Side-chain replacements in a minibinder against a PTS glucose subfamily IIA component

A phenylalanine on a loop, with two histidines nearby, marked the binding site on the target, the IIA component of a glucose subfamily phosphotransferase system (PTS) from Erysipelotrichaceae. All structures and binding outcomes described here were computed, and none was measured.

Target sequence: MKLMFKNLFKPKPVDFAAPFKGRIMTLDEVPDPVFSSKSMGDGFALEMLEGKVLSPVSGKIVAVFPTGHAIGIKADDRNEYLIHLGLDTVNFKGEGFAVHVVLDQRVNPGDPLVDVDLEFFKKHKVSMVCPILVVNANSRKIRLLKEGVVQSQEKDFLAITA

Starting binder, 82 residues: MKPKLYMAEMTKERAVELLKEAEKKIKEQNPSVYLLFKRFREIAGFEGYADYLLENYKKSDFVKSFFYILENELGYEVILEN

In silico complex, binder last:
Amino acid sequence: MKLMFKNLFKPKPVDFAAPFKGRIMTLDEVPDPVFSSKSMGDGFALEMLEGKVLSPVSGKIVAVFPTGHAIGIKADDRNEYLIHLGLDTVNFKGEGFAVHVVLDQRVNPGDPLVDVDLEFFKKHKVSMVCPILVVNANSRKIRLLKEGVVQSQEKDFLAITA
Amino acid sequence: MKPKLYMAEMTKERAVELLKEAEKKIKEQNPSVYLLFKRFREIAGFEGYADYLLENYKKSDFVKSFFYILENELGYEVILEN
Repeated sequence: MKLMFKNLFKPKPVDFAAPFKGRIMTLDEVPDPVFSSKSMGDGFALEMLEGKVLSPVSGKIVAVFPTGHAIGIKADDRNEYLIHLGLDTVNFKGEGFAVHVVLDQRVNPGDPLVDVDLEFFKKHKVSMVCPILVVNANSRKIRLLKEGVVQSQEKDFLAITA
Repeated sequence: MKPKLYMAEMTKERAVELLKEAEKKIKEQNPSVYLLFKRFREIAGFEGYADYLLENYKKSDFVKSFFYILENELGYEVILEN
């Protein structure tokens, strides 16, 4: 009974596969006050270690920024995500990004979203810390179930609660 | 000539008007990003986003993304310093 009672209060992982190999960070650690204040929603960040960005969910593309540095996805489970690739990357006006998706496109985990030229951004001394926000209208909270590095498409490290 | 937006002198009331104008133009001209702007407005309201814009226009990458749309898609010139 005690063990069952404890398990009923543990957050269940959301169906979310890491979009790229990266080091997990909290939003508090992101050096941007809009992201770190959670004014755009709760979330986390991944410091990008590999530049092939893949869909983390089954869902529909609901936003594609013209430069390719930000992708919005509405998942089939109704969670809505914004994936923001790097900090200050809009300044390069699309250089360093090759976008593979369009608005309204259906995607599944592992489908290519964006190829990121990490060597280009390293050369320009640009941070590839990538905030990933839950932008649901009904304000959701996230919980990280792991620290350190996640592999591309690794699951069970993120939970989303009311 | 491009309309000029002087961020250092911008009032909150003008920022709210700008955000409303921009969302309307984005809906018409940039449907690929419209739902994102609408969602952020629904989270914070025009008033809340005006506050964040005015407090963070020099330091936030999110605000720089909005300026990219204003300058490169909507035809404004954004001026950060007087």

Each trial was built on the running best, initially the starting binder, and its replacements were carried forward only if predicted binding improved.

Trial 1. Y49E put glutamate in place of a tyrosine in binder helix 3 that rested on target M40. Weaker binding was computed, and the variant could not be placed reliably on the target. A charged carboxylate was probably a poor partner for the nonpolar methionine.

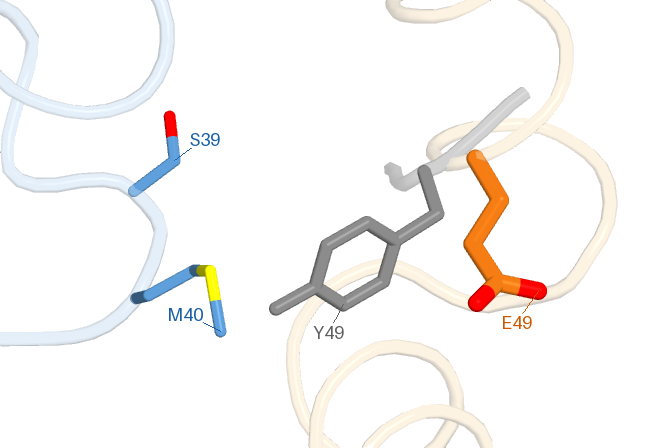
Y49E near target S39 and M40, with the old side chain in gray, the new one in orange and target residues in blue. Throughout, dashed lines are the polar contacts of just the one model drawn; a bond that most other predictions lack is treated as absent in the text.

Trial 2. Y49L exchanged the same tyrosine, the neighbor of target M40, for leucine. Relative to the running best, predicted binding deteriorated. No dependable complex emerged, but the result suggested that nonpolar character alone could not substitute for tyrosine's reach or shape.

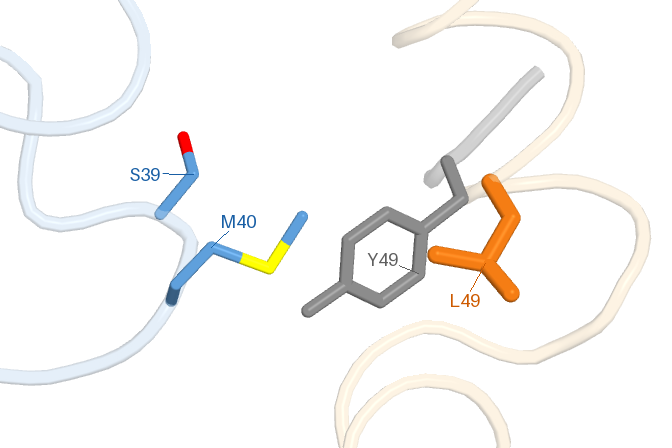
Y49L beside target S39 and M40.

Trial 3. S32P replaced a binder loop serine whose backbone and side chain both hydrogen-bonded to the backbone of target V64. Modelled association was disfavored relative to the running best, and the binding geometry was uncertain. Proline lacks a backbone NH and restricts the chain, so it may have disrupted the pairing.

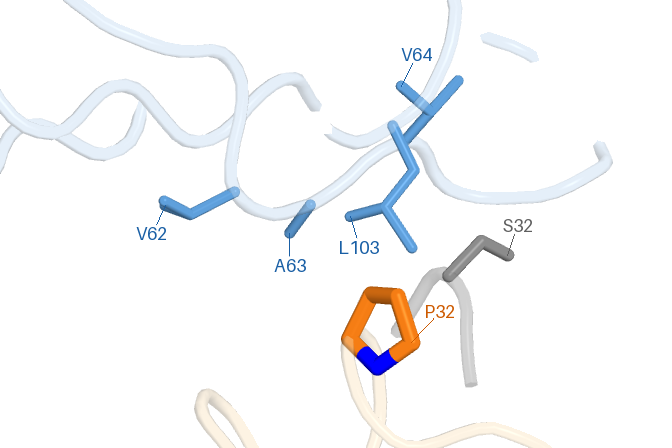
S32P with target V62, A63, V64 and L103.

Trial 4. L36G+Y49F removed a helix 2 side chain lying against target F65 and L82, and took the hydroxyl off the tyrosine touching target M40. The pair conferred diminished predicted binding, with no trustworthy structure to inspect. Glycine could have left a cavity and loosened the helix, but neither replacement was tested alone.

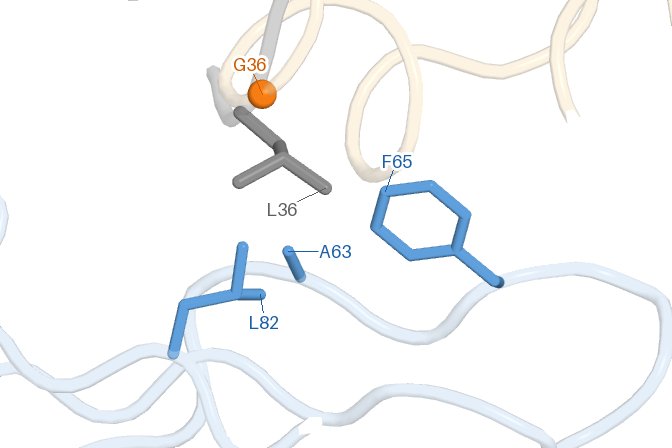
L36G with target A63, F65 and L82.

Trial 5. N72Y put a tyrosine in binder helix 4, where the asparagine had made no lasting target contact. Predicted binding was impaired. The variant had no well-defined placement, and the contacts did not explain the loss.

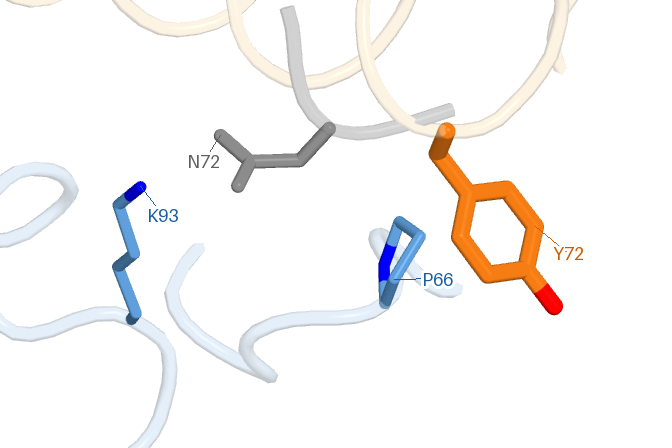
N72Y near target P66 and K93.

Trial 6. Y52I replaced a helix 3 tyrosine that leaned on target S39. This form was predicted to grip the target far more tightly and became the running best. Binder I52 touched target V34 and M40 as well as S39. Elsewhere, binder E42, A44 and Y68 gained contacts with target A137, M40 and F65, respectively. The compact, branched side chain probably fitted the nonpolar patch better and let the surrounding helices settle closer.

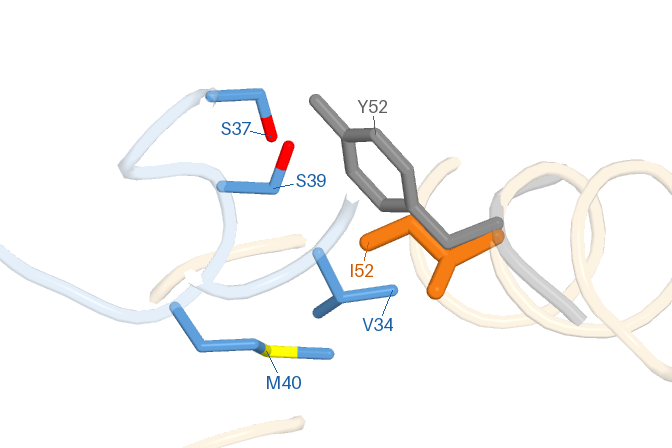
Y52I among target V34, S37, S39 and M40.

Trial 7. S32M+I43Q changed the serine paired with target V64 and a helix 2 isoleucine seated on target M40 and V135. Far weaker binding was computed. Binder M32 met target L103 but lost the hydrogen bonds, while binder Q43 only grazed target M40, V135 and N136. Binder A44 and Y49 also left target M40, and binder E42 left target A137. The broken pairing, a polar amide on a nonpolar patch, or both could have been responsible.

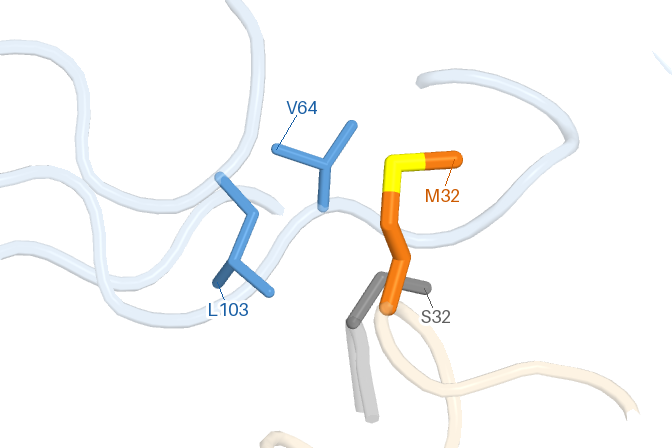
S32M with target V64 and L103.

Trial 8. F62T replaced a helix 4 phenylalanine nestled against target V34, F35 and M40. Predicted binding fell relative to the running best. Threonine still reached target V34 and M40 but missed F35, and several other contacts shifted. It was probably too small to fill the space beside the target's aromatic ring.

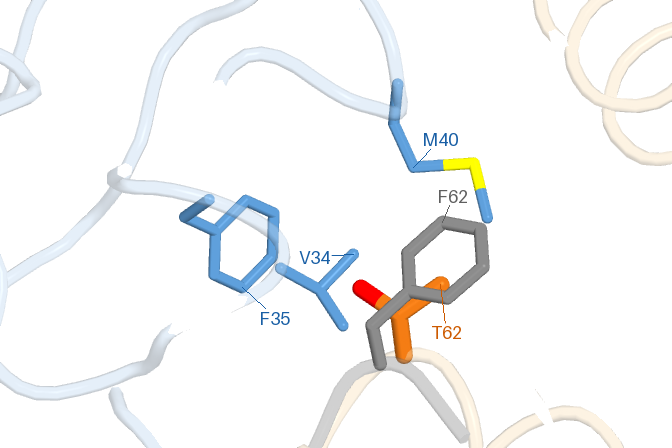
F62T facing target V34, F35 and M40.

Trial 9. S65D replaced a helix 4 serine that touched target F65 and hydrogen-bonded to target H69. Modelled association was favored over the running best, and S65D was carried forward with Y52I. The aspartate kept both interactions, pressed against target H69 and added a hydrogen bond to target H84. A carboxylate can accept hydrogen bonds through both oxygens, which likely suited the histidine pair.

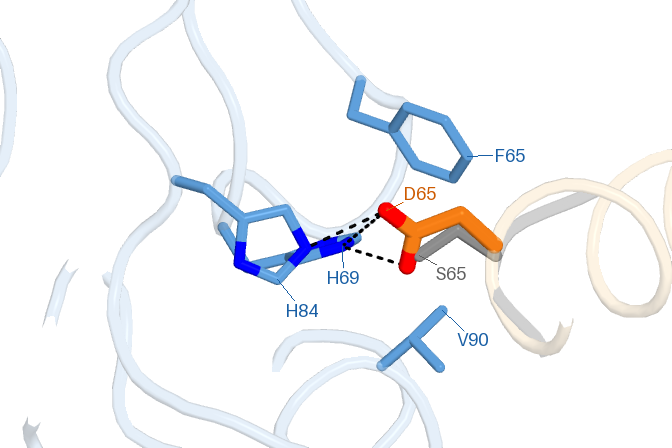
S65D with target F65, H69, H84 and V90.

Trial 10. V33I enlarged a binder loop valine in contact with target F65. Judged against the running best, it conferred essentially no change in predicted binding and was not kept. Isoleucine touched the same ring, and its extra carbon apparently added little.

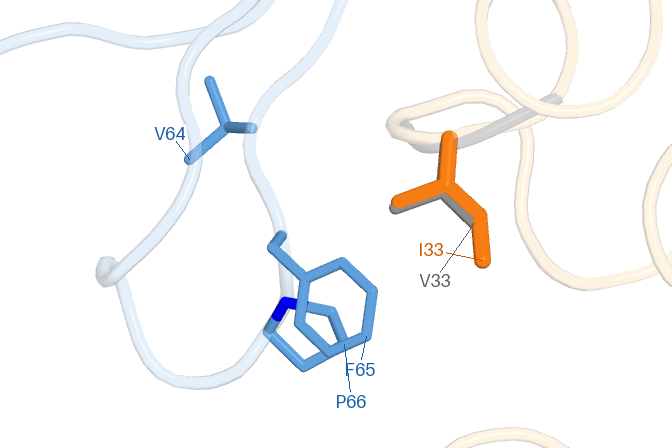
V33I beside target V64, F65 and P66.

Trial 11. R39M replaced the helix 2 arginine that formed a salt bridge with target E80. Predicted binding was greatly impaired. Methionine lay against target E80 and V135, while binder E42 lost touch with target A137. Neutral packing seemingly could not make up for the missing charge pair.

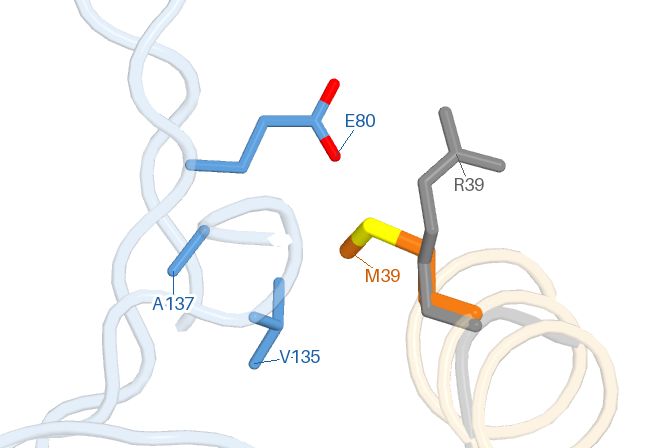
R39M with target E80, V135 and A137.

Trial 12. P31Y+R39F changed a loop proline that brushed target L103 and the arginine paired with target E80. This form was predicted to grip far less tightly. Binder Y31 found no steady partner, and binder F39 contacted target V62, E80 and V135 without a salt bridge. Binder S32 lost its backbone bond to target V64, and binder V33 moved from target F65 to P66. The lost charge probably mattered, as in trial 11, although the disturbed loop may have contributed.

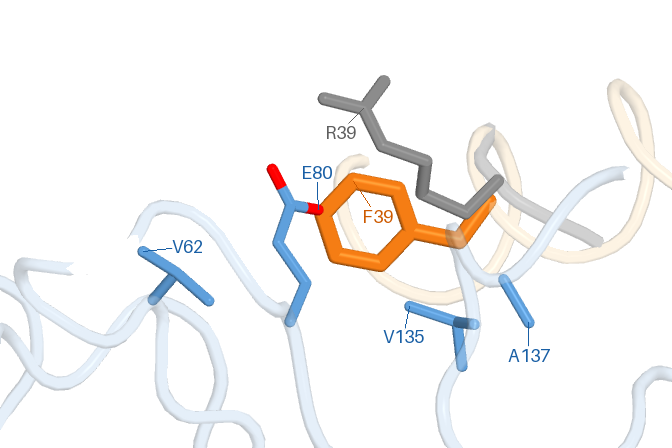
R39F with target V62, E80, V135 and A137.

Trial 13. D65K reversed the charge of the binder aspartate that touched target F65 and bonded to target H69 and H84. Far weaker binding was computed, and no reliable complex resulted. Lysine is longer than serine or aspartate, and its charged amine cannot accept hydrogen bonds, so it probably fitted the histidines poorly.

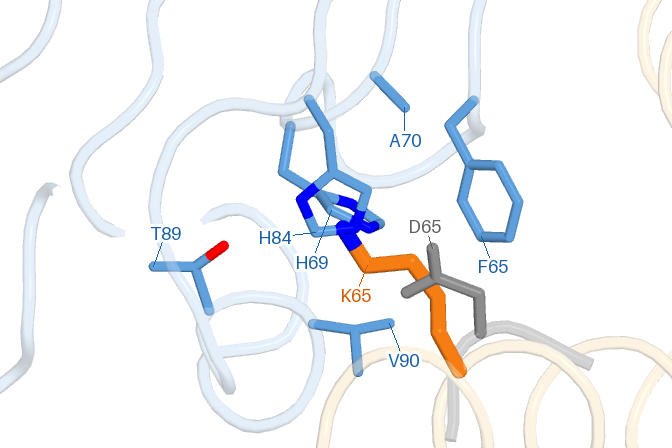
D65K, overlaid on the earlier design's pose, with target F65, H69, A70, H84, T89 and V90.

Trial 14. I43A+N56L changed the isoleucine on target M40 and V135 and a helix 3 asparagine on target V34. Relative to the running best, predicted binding deteriorated sharply. Binder A43 merely skimmed target S39, binder L56 met target P33, and binder L36, E42 and A44 lost contacts. Alanine may have left the nonpolar patch underfilled, though its effect could not be separated from that of N56L.

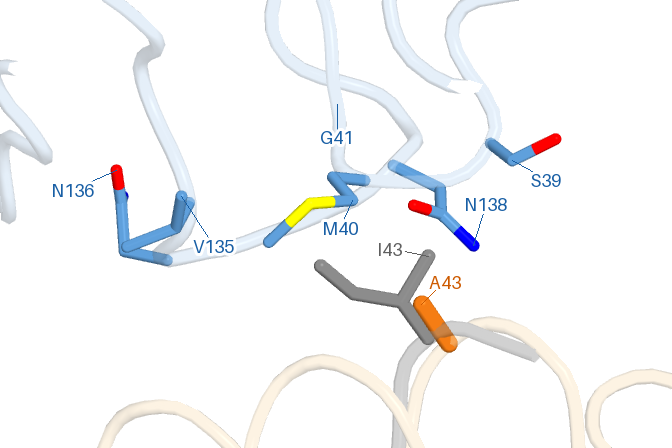
I43A with target S39, M40, G41, V135, N136 and N138.

Trial 15. Y68F removed the hydroxyl from a helix 4 tyrosine lying across target F65, P66, T67, V90 and K93. Modelled association was on par with the running best, so tyrosine stayed. Phenylalanine still covered target P66, T67 and V90, suggesting that the ring did most of the work.

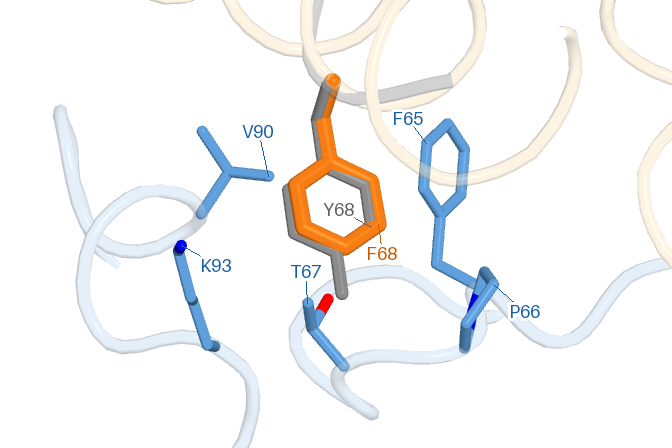
Y68F against target F65, P66, T67, V90 and K93.

Trial 16. N30V+D61S changed a loop asparagine with no steady target partner and a helix 4 aspartate that touched target L87 and D88. That aspartate hydrogen-bonded with target D32 and D88 but also sat near their negative charges. The pair conferred improved predicted binding and joined the running best. Binder S61 kept the packing and hydrogen bonds, while binder V30 scarcely reached target P66. Binder K64 gained packing against target D88, and binder Y68 left target P66. Relief of charge repulsion was a plausible cause, but neither replacement was isolated.

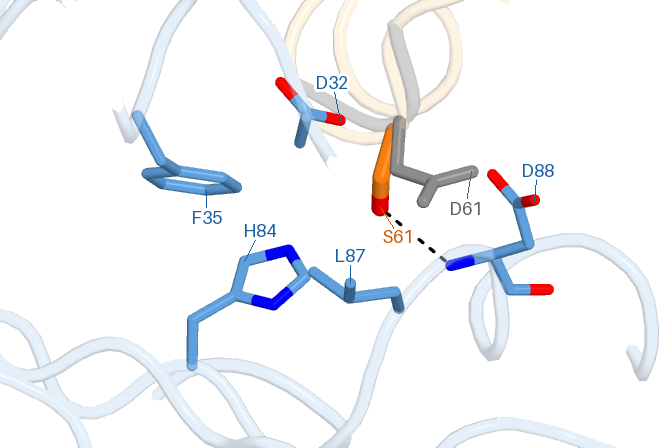
D61S with target D32, F35, H84, L87 and D88.

Trial 17. S32Q lengthened the loop residue bonded to the backbone of target V64. Predicted binding was roughly preserved, and serine was retained. Glutamine lost the side-chain hydrogen bond but kept the one between backbones, apparently the more important link.

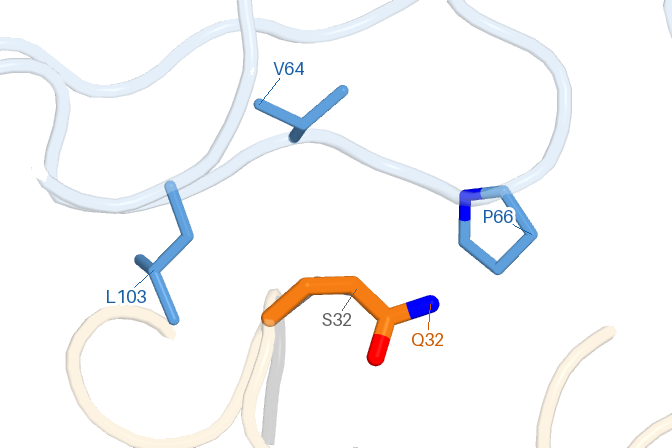
S32Q near target V64, P66 and L103.

Trial 18. S32D+K64H changed the serine paired with target V64 and a helix 4 lysine salt-bridged to target D88. This form was predicted to grip about as tightly and was not adopted. The new aspartate kept the backbone pairing, the histidine hydrogen-bonded to target D88, and binder Y68 regained target P66. These contacts may have offset the lost salt bridge, although the replacements could also have had opposing effects.

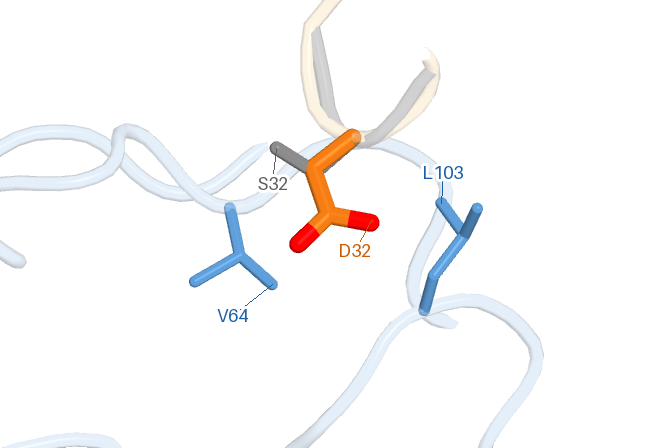
S32D beside target V64 and L103.

The overall best carried N30V+Y52I+D61S+S65D and was predicted to bind far better than the starting binder, in a confidently modelled complex.

Final sequence: MKPKLYMAEMTKERAVELLKEAEKKIKEQVPSVYLLFKRFREIAGFEGYADILLENYKKSSFVKDFFYILENELGYEVILEN

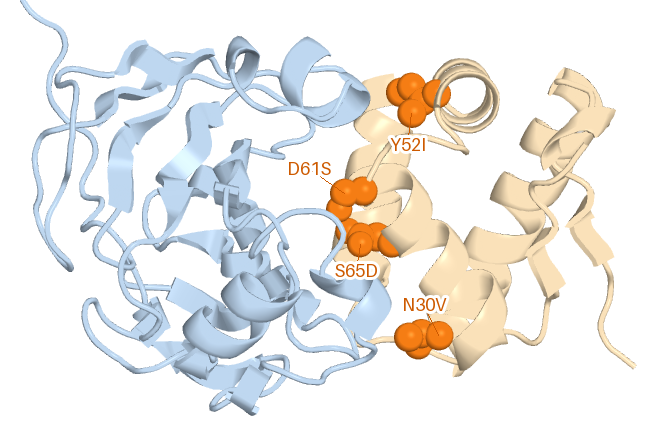
The whole final complex, with the target in pale blue, the binder in pale orange and the side chains that differ from the start as orange spheres.

The predictions favored well-fitted nonpolar side chains over target V34, F35 and M40: isoleucine at binder position 52, phenylalanine at 62 and tyrosine at 49. Binder L36 and I43 also appeared worth keeping, although they were changed only in paired replacements. Around the target's F65 loop, valine or isoleucine served at binder position 33, and tyrosine or phenylalanine at 68.

Among the binder's polar positions, the predictions favored aspartate at 65 for target H69 and H84, arginine at 39 for target E80, and a residue at 32 that preserved the backbone bond to target V64. Neutral serine at 61, near target D32 and D88, was favored together with valine at 30. The binder choices they disfavored included lysine at 65, a nonpolar residue at 39, proline at 32, threonine at 62, glutamate or leucine at 49, and tyrosine at 52 or 72.